The target is a glutathione transferase from rosids, with this sequence: MGHQYGKKGEELVFWNSQKQAVVSNWIDVEDHKFEPPALELISELLTKPRNGLAPDLAVVAKAEAQLAKVLDVYEARLAEFKYLAADNYTIADVLHLPNLQALMETPAKKLIESRARVSAWCSEILARPAWAKVVEMKLKAHA

The starting design is an 85-residue minibinder: SRHSLLRRIIRVVLKPFLSRKGNTRTMAYALQLESGIIAVFAEYEYDPNSGDVVSATYKIFDDDGEDILPDFSEEELEEIISAIN

A model of the two together, with the target as the first chain:
């Protein structure tokens, strides 16, 4: 009997063990490789400027280099599968949505736009109607 | 059967959709089902005296953004609610 955990909650899944392992692997990649440089870029390029602070360009350059390496891995993966974990949309893709939406509002979007398969994947998942509902509900809850 | 709707669920809390307003908390989850991914929104109201949850309101959307809560049986809804709590 296998149990797996998501980023903030308990993953309550006893799914096909091979598919679960692949999805779990890409969840781990998002958590440990994609998210740290993404959050740093969002902080420097979106959050700080909104608060009147200038980006630290050395931090930005380092985080951009780290994210570029991750996106190279994604570009290669997306040549083999329509989505990160499989040919169908999974939680592994969903986990990227908040940070991708924020990144596309910053100059760091160039890292995504310069990679054809990553760019197509990013645009496709951000355009999904379910994500639009999440954004809509977040705006209402914030108000 | 030991194979239910929820045996094939991966649940994650959607980080940017955690909010508090008075005695109300709103949570959002993404659940991986065999049929695809659904978004579950839960609004919990707490009793200010006891701190217990006194009501919970749910909305469920499919990948197309359609409200699909009415499409689930009571058993399926209980499984979804159990998976997020």
């Amino acid at each position: 009997m296998g149990h797996q955990y998501g980023k903030k909650g308990e993953e309550l899944v006893f799914w096909n063990s091979q598919k679960q392992a692949v999805v779990s692997n890409w969840i781990d990649v998002e958590d440990h490789k994609f998210e740290p440089p993404a959050l740093e870029l969002i902080s420097e390029l979106l959050t700080k400027p909104r608060n009147g602070l200038a980006p630290d360009l050395a931090v930005v350059a380092k985080a951009e280099a780290q994210l570029a390496k991750v996106l190279d891995v994604y570009e290669a993966r997306l040549a083999e599968f329509k989505y990160l974990a499989a040919d169908n949309y999974t939680i592994a893709d969903v986990l990227h949505l908040p940070n991708l939406q924020a990144l596309m509002e910053t100059p760091a979007k160039k890292l995504i736009e310069s990679r054809a398969r990553v760019s197509a994947w990013c645009s496709e998942i951000l355009a999904r109607p379910a994500w639009a509902k999440v954004v809509e509900m977040k705006l209402k809850a914030h108000a | 059967s030991r194979h239910s709707l929820l045996r094939r669920i991966i649940r994650v809390v959607l980080k940017p959709f955690l909010s508090r307003k008075g005695n109300t908390r709103t949570m959002a989850y993404a659940l991986q089902l065999e049929s695809g991914i659904i978004a579950v929104f839960a609004e919990y109201e707490y009793d200010p005296n006891s701190g217990d949850v006194v009501s919970a309101t749910y909305k469920i959307f499919d990948d197309d953004g359609e409200d699909i809560l009415p499409d689930f049986s009571e058993e399926e809804l209980e499984e979804i609610i159990s998976a997020i709590n």

All structures and binding changes here are computed from models of the interface, not measured. Replacements always refer to the binder.

The binder lays its strands and loops against a largely helical surface. Its Ile10 and Val12 cover target Ile91, whose backbone hydrogen-bonds to binder Gln32, and its Ile37 sits against target Tyr89, Thr90 and Val94. Binder Leu14, Pro16, Phe17, Phe41 and Phe61 spread over target Pro98 and the helix carrying Lys133, Val134, Met137 and Lys138. Binder Asp63 forms a salt bridge with target Arg128 and a backbone hydrogen bond with target Ala130.

## Round 1: positions 15 and 16

Lys15Pro and Pro16Arg alter the first strand, where Lys15 makes no lasting contact and Pro16 rests on target Pro98. The pair is predicted to impair binding. No reliable pose emerges. Proline may disturb the strand, or arginine may suit the nonpolar contact poorly.

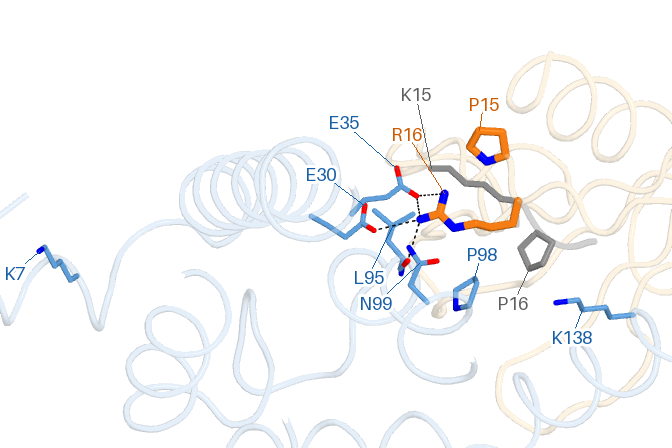
Lys15Pro and Pro16Arg near target Leu95, Pro98 and Lys138, with old side chains gray, new ones orange and target residues blue. In every panel, a dashed line is a polar contact in that particular model; the text counts only contacts that most of the models share.

## Round 2: position 16

Pro16Tyr puts a large aromatic side chain in place of the proline touching target Pro98. This variant is a poorer predicted binder. Its placement is uncertain, perhaps because the surrounding interface cannot accommodate the ring.

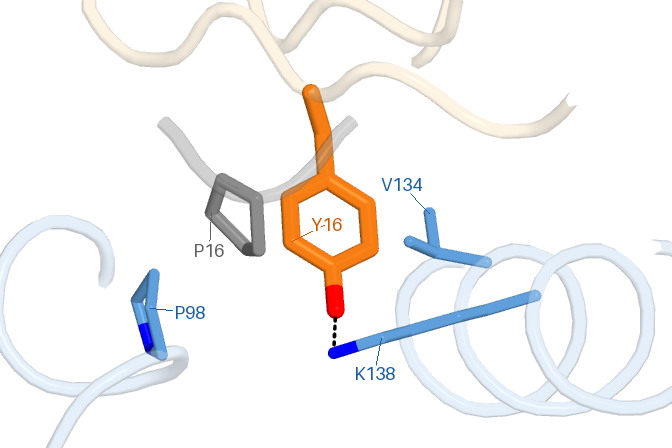
Pro16Tyr with target Pro98, Val134 and Lys138.

## Round 3: positions 16, 28, 41 and 59

Pro16Tyr returns with Ala28Ile, Phe41His and Lys59Glu. Pro16 touches target Pro98, while Ala28, in the second strand, has no regular partner. Phe41, in the third, covers target Lys133, Val134 and Met137, and Lys59, in the fourth, grazes that methionine.

The combination is predicted to boost binding greatly and becomes the best design so far. The pose shifts, and Tyr16 meets target Pro98, Trp131, Val134 and Lys138. Ile28 reaches target Val134, His41 keeps only target Met137, and Glu59 forms a salt bridge with target Lys133. Binder Val13 takes over target Ile91 and Leu95, and binder Lys21 hydrogen-bonds to the backbone of target Ala141. Fuller nonpolar packing and a favorable charge pair probably help, but no single replacement can take the credit. Tyrosine evidently needs this altered setting.

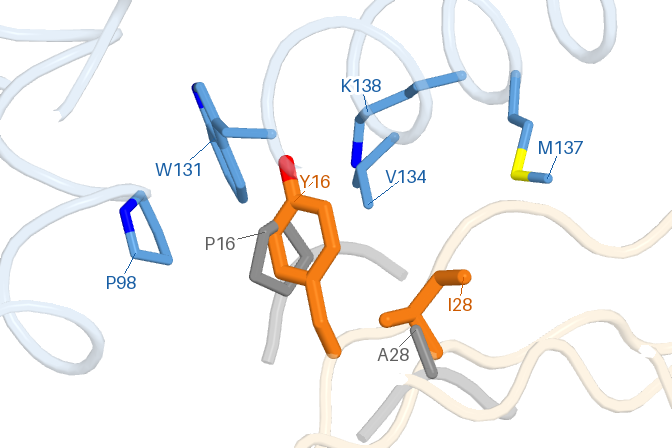
Pro16Tyr and Ala28Ile with target Pro98, Trp131, Val134, Met137 and Lys138.

## Round 4: positions 18 and 30

Leu18Glu changes a first-strand residue lying against target Met137 and Lys138, and Ala30Gly trims a second-strand residue that brushes target Val94. Together they are predicted to be strongly deleterious, and the pose becomes unreliable. Glutamate may be a poor cover for methionine, and glycine may loosen the strand.

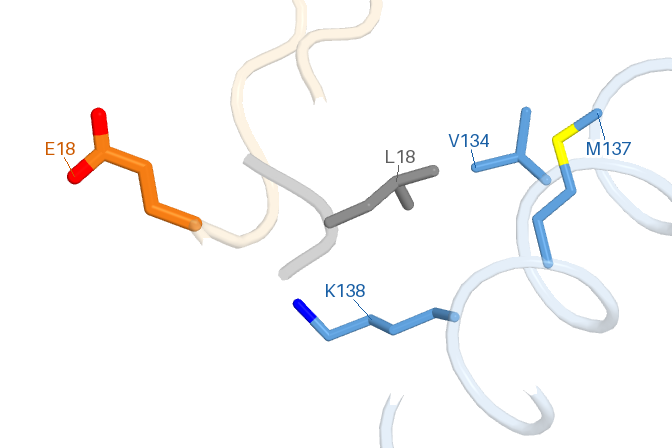
Leu18Glu with target Val134, Met137 and Lys138.

## Round 5: position 72

Phe72Leu shrinks a loop residue with no persistent target contact. It is predicted to diminish binding sharply. Leu72 also stays clear, yet binder Val13 loses target Leu95 and binder Tyr16 loses target Lys138. The effect looks indirect, possibly through the binder's own packing.

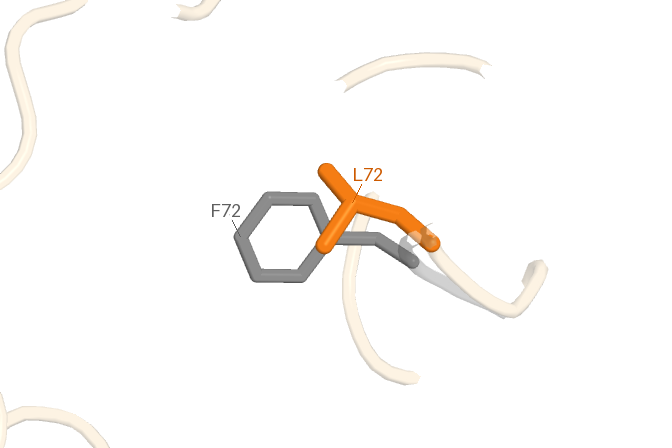
Phe72Leu, with no target residue close enough to be drawn.

## Round 6: positions 13 and 37

Val13Ile enlarges the loop residue on target Ile91 and Leu95, while Ile37Val shortens the third-strand residue on target Tyr89, Thr90, Ile91 and Val94. The result is a much poorer predicted binder, with no dependable pose. Both replacements stay nonpolar, which suggests that shape matters closely in at least one spot.

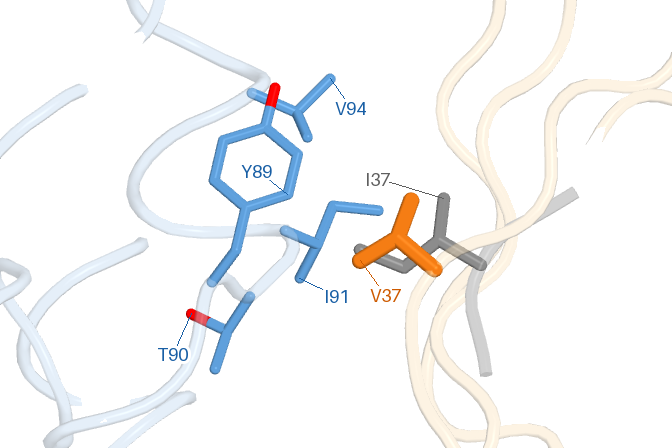
Ile37Val with target Tyr89, Thr90, Ile91 and Val94.

## Round 7: positions 20 and 31

Arg20Lys swaps a first-strand residue that does not engage the target, and Leu31Phe enlarges a second-strand residue that skims target Ile91. The pair is predicted to improve binding and is carried forward. Neither side chain gains a contact. Binder Gln32 regains its hydrogen bond to the backbone of target Ile91, while Lys21 loses its bond to target Ala141, so a small reseating may be responsible.

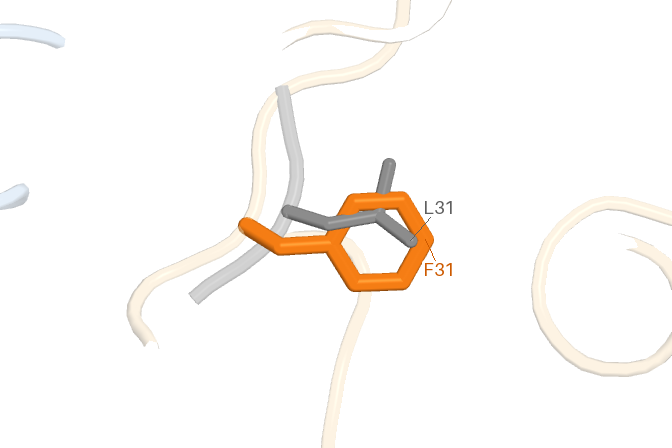
Leu31Phe, with no target residue close enough to be drawn.

## Round 8: positions 11 and 63

Arg11Trp and Asp63Gln both fall in loops. Arg11 has no stable partner, whereas Asp63 touches target Tyr89, pairs with target Arg128 and bonds to the backbone of target Ala130. The replacements are predicted to impair binding severely, leaving the pose unresolved. Uncharged glutamine cannot keep the salt bridge, a plausible cause, though the bulky tryptophan may contribute.

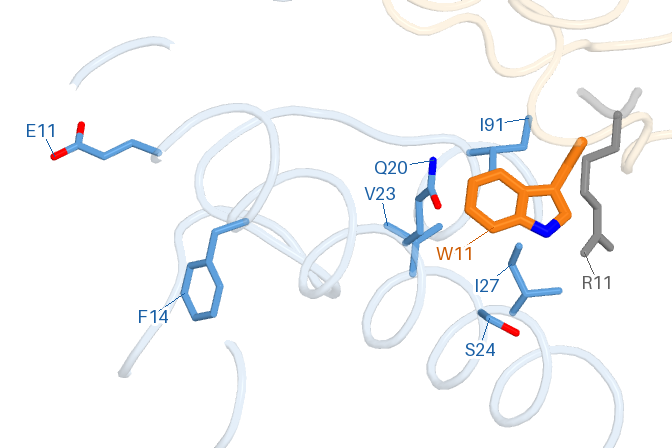
Arg11Trp with target Phe14, Gln20, Val23, Ile27 and Ile91.

## Round 9: positions 19 and 64

Ser19Thr alters a first-strand residue just touching target Ala141 and His142, and Asp64Ser a loop residue just touching target Pro129 and Ala130. This design is a far poorer predicted binder. Thr19 settles against target Ala141 and Ser64 keeps its faint contacts, but binder Phe17 loses a backbone hydrogen bond to target Lys138. These modest differences do not fully explain the drop.

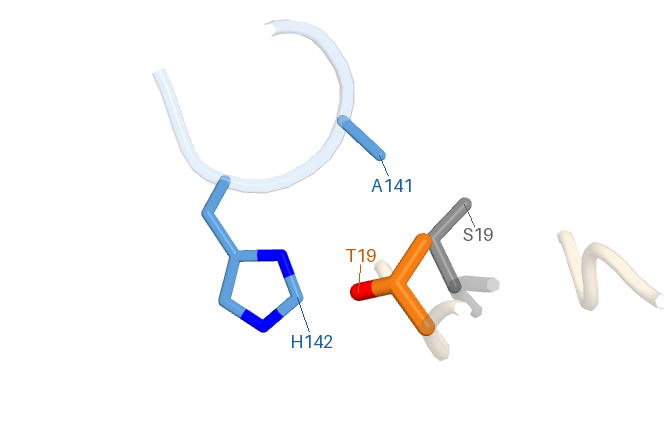
Ser19Thr with target Ala141 and His142.

## Round 10: positions 14, 33, 37 and 65

Leu14His, Leu33Ile, Ile37Ala and Gly65Ser arrive together. Leu14 lies on target Leu95, Leu33 has no regular contact, Ile37 covers the patch around target Ile91, and the backbone of loop residue Gly65 bonds to target Lys133. The set is predicted to be highly deleterious. No trustworthy pose remains. Lost nonpolar packing at 14 and 37 is a likely factor, though the four effects cannot be separated.

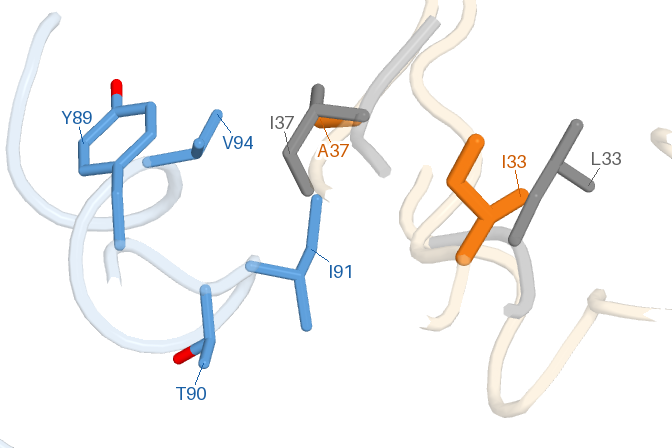
Ile37Ala and Leu33Ile with target Tyr89, Thr90, Ile91 and Val94.

## Round 11: position 34

Glu34Met removes the charge from a loop residue with no lasting target contact. It is predicted to be neutral and is not kept. Met34 reaches target Asn16, and binder Lys21 reconnects with target Ala141. These peripheral contacts apparently add little.

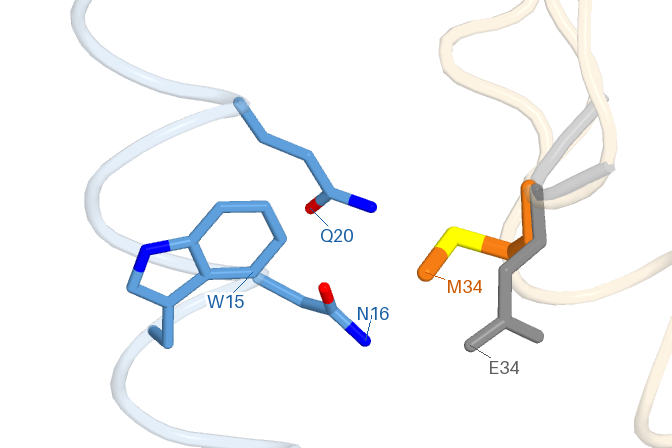
Glu34Met with target Trp15, Asn16 and Gln20.

## Round 12: positions 8 and 32

Arg8Ser shortens a loop residue that currently lacks a partner. Gln32Lys changes the second-strand residue that leans on target Ile91 and bonds to its backbone. The pair is predicted to diminish binding greatly, and placement becomes uncertain. Lysine can donate hydrogen bonds but cannot accept them as glutamine does, and its charge may be unwelcome here. The serine's share is unknown.

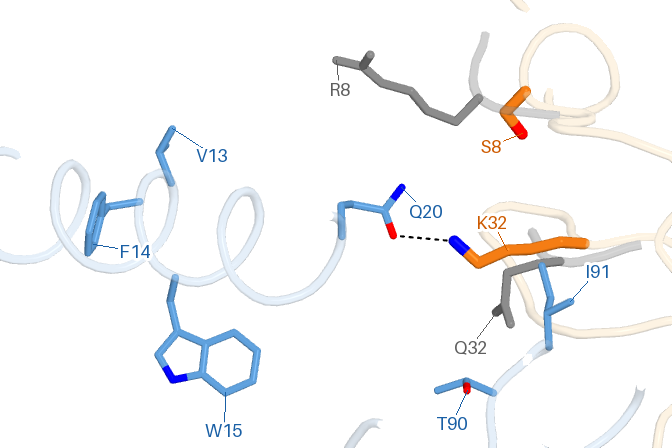
Gln32Lys and Arg8Ser with target Trp15, Gln20, Thr90 and Ile91.

## Round 13: positions 8 and 12

Arg8Phe and Val12Gln change two loop residues, neither in regular contact with the target. The variant is a poorer predicted binder. Phe8 grazes target Gln20 and Gln12 lies against target Ile27. A polar amide may suit isoleucine poorly, although this round and the previous one also share the loss of Arg8.

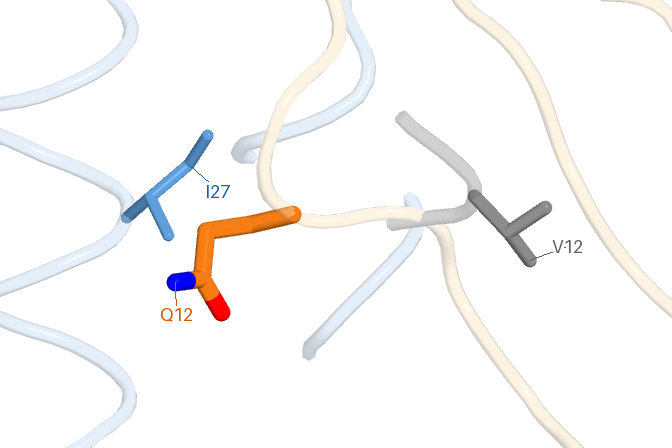
Val12Gln with target Ile27.

## Round 14: positions 13 and 17

Val13Pro alters the loop residue on target Ile91 and Leu95, and Phe17Glu a first-strand residue whose backbone bonds to target Lys138. The pair is predicted to be beneficial and joins the best design so far. In a shifted pose, Pro13 keeps both contacts, Glu17 has no consistent partner, and binder Lys21 bonds to target Ala141 again. Proline may stiffen the loop usefully, or added negative charge may suit the target's lysines.

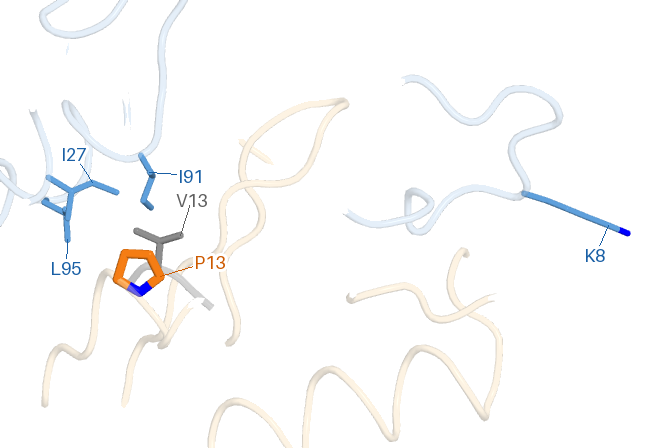
Val13Pro with target Lys8, Ile27, Ile91 and Leu95.

## Round 15: position 31

Phe31Leu restores the original residue where phenylalanine only skims target Ile91. The reversal is predicted to improve binding and is kept. Leu31 touches just as lightly, but the pose moves. Binder Ile10, Val12 and Leu14 gain target Val23, Ile27 and Val94, respectively, while Pro13 gives up its contacts. The smaller side chain may let this nonpolar stretch settle better. Round 7's gain may therefore have come from Arg20Lys, or depended on the earlier setting.

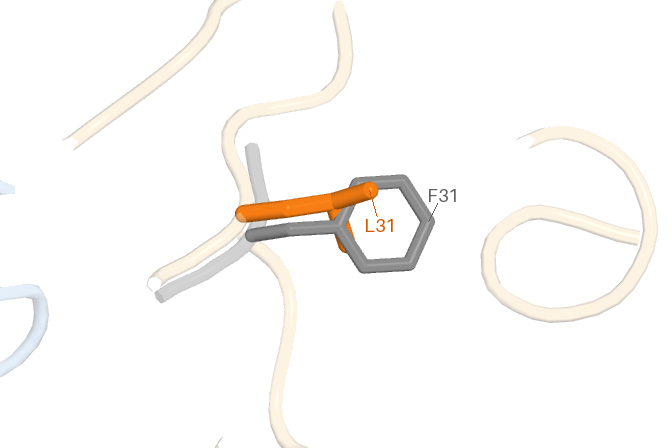
Phe31Leu, with no target residue close enough to be drawn.

## Round 16: positions 16 and 61

Tyr16Trp enlarges the ring among target Pro98, Trp131, Val134 and Lys138. Phe61Thr removes a fourth-strand ring spanning target Ala130, Lys133, Val134 and Met137. Together they are predicted to impair binding heavily. Trp16 retains only target Pro98 and Trp131, and Thr61 merely brushes target Lys133. Binder His41 picks up that lysine, but Val12, Leu14 and Glu17 lose contacts. Thinner coverage around target Val134 is the likely cost, and either replacement could cause it.

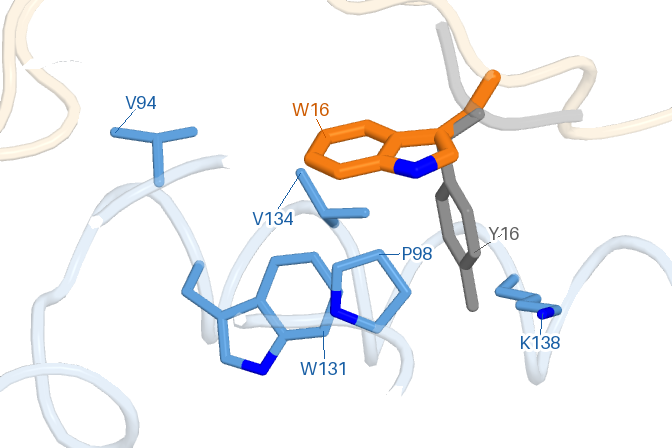
Tyr16Trp with target Val94, Pro98, Trp131, Val134 and Lys138.

## Round 17: positions 19 and 30

Ser19Tyr and Ala30Phe add rings where serine grazes target Ala141 and His142 and alanine grazes target Ile91 and Val94. The pair is predicted to be neutral and is not adopted. Tyr19 rests on target Ala141, and Phe30 meets target Val94, Ala130, Trp131 and Val134, while binder Lys21 loses its bond to target Ala141. Gains and losses may cancel.

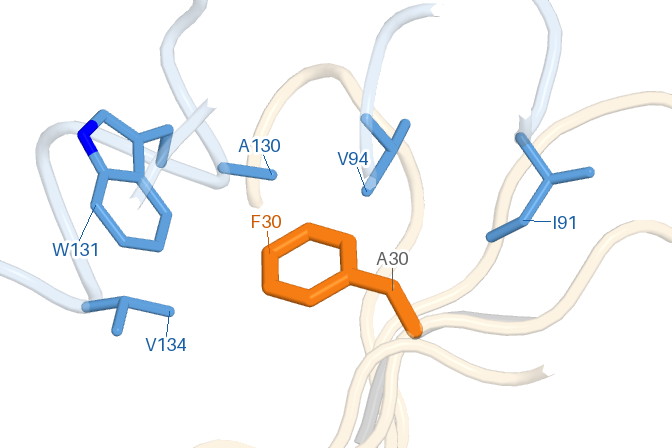
Ala30Phe with target Ile91, Val94, Ala130, Trp131 and Val134.

## The final design

The best design overall comes from round 15: SRHSLLRRIIRVPLKYELSKKGNTRTMIYALQLESGIIAVHAEYEYDPNSGDVVSATYEIFDDDGEDILPDFSEEELEEIISAIN

It carries Val13Pro, Pro16Tyr, Phe17Glu, Arg20Lys, Ala28Ile, Phe41His and Lys59Glu. It is a far better predicted binder than the start, with a confidently modelled interface.

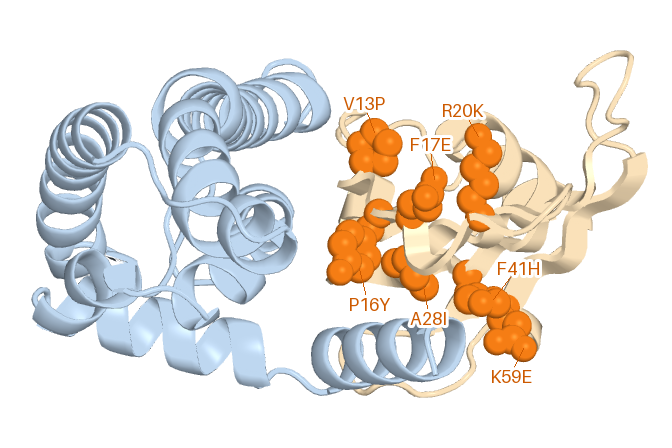
The final complex, with the target pale blue, the binder pale orange and side chains that differ from the start as orange spheres.

## What the target wants

The predictions favor close nonpolar coverage of two adjoining patches. Around target Ile27, Ile91, Val94 and Leu95, they favor aliphatic side chains: binder Ile10, Val12, Leu14 and Ile37. From target Pro98 to the helix bearing Val134 and Met137, they favor binder Tyr16 and Phe61, supported by Leu18, Ile28 and His41. The tyrosine is favored only alongside the other round 3 replacements.

Polar contacts frame these patches. The models favor an acidic residue at binder 63 for target Arg128, glutamine at 32 for the backbone of target Ile91, and lysine at 21 for the backbone of target Ala141. Binder Glu17, Leu18 and Gly65 add backbone hydrogen bonds to target Lys138, His142 and Lys133, respectively.

The predictions argue against shrinking Ile37 or Phe61, putting polar residues at 14 or 18, and replacing Gln32 or Asp63, although each warning rests on combined replacements. Single replacements favor keeping Phe72 and, in the final setting, leucine over phenylalanine at 31, even though neither position makes substantial target contact. Extra bulk at 19, 30 or 34 adds contacts without a predicted gain in binding.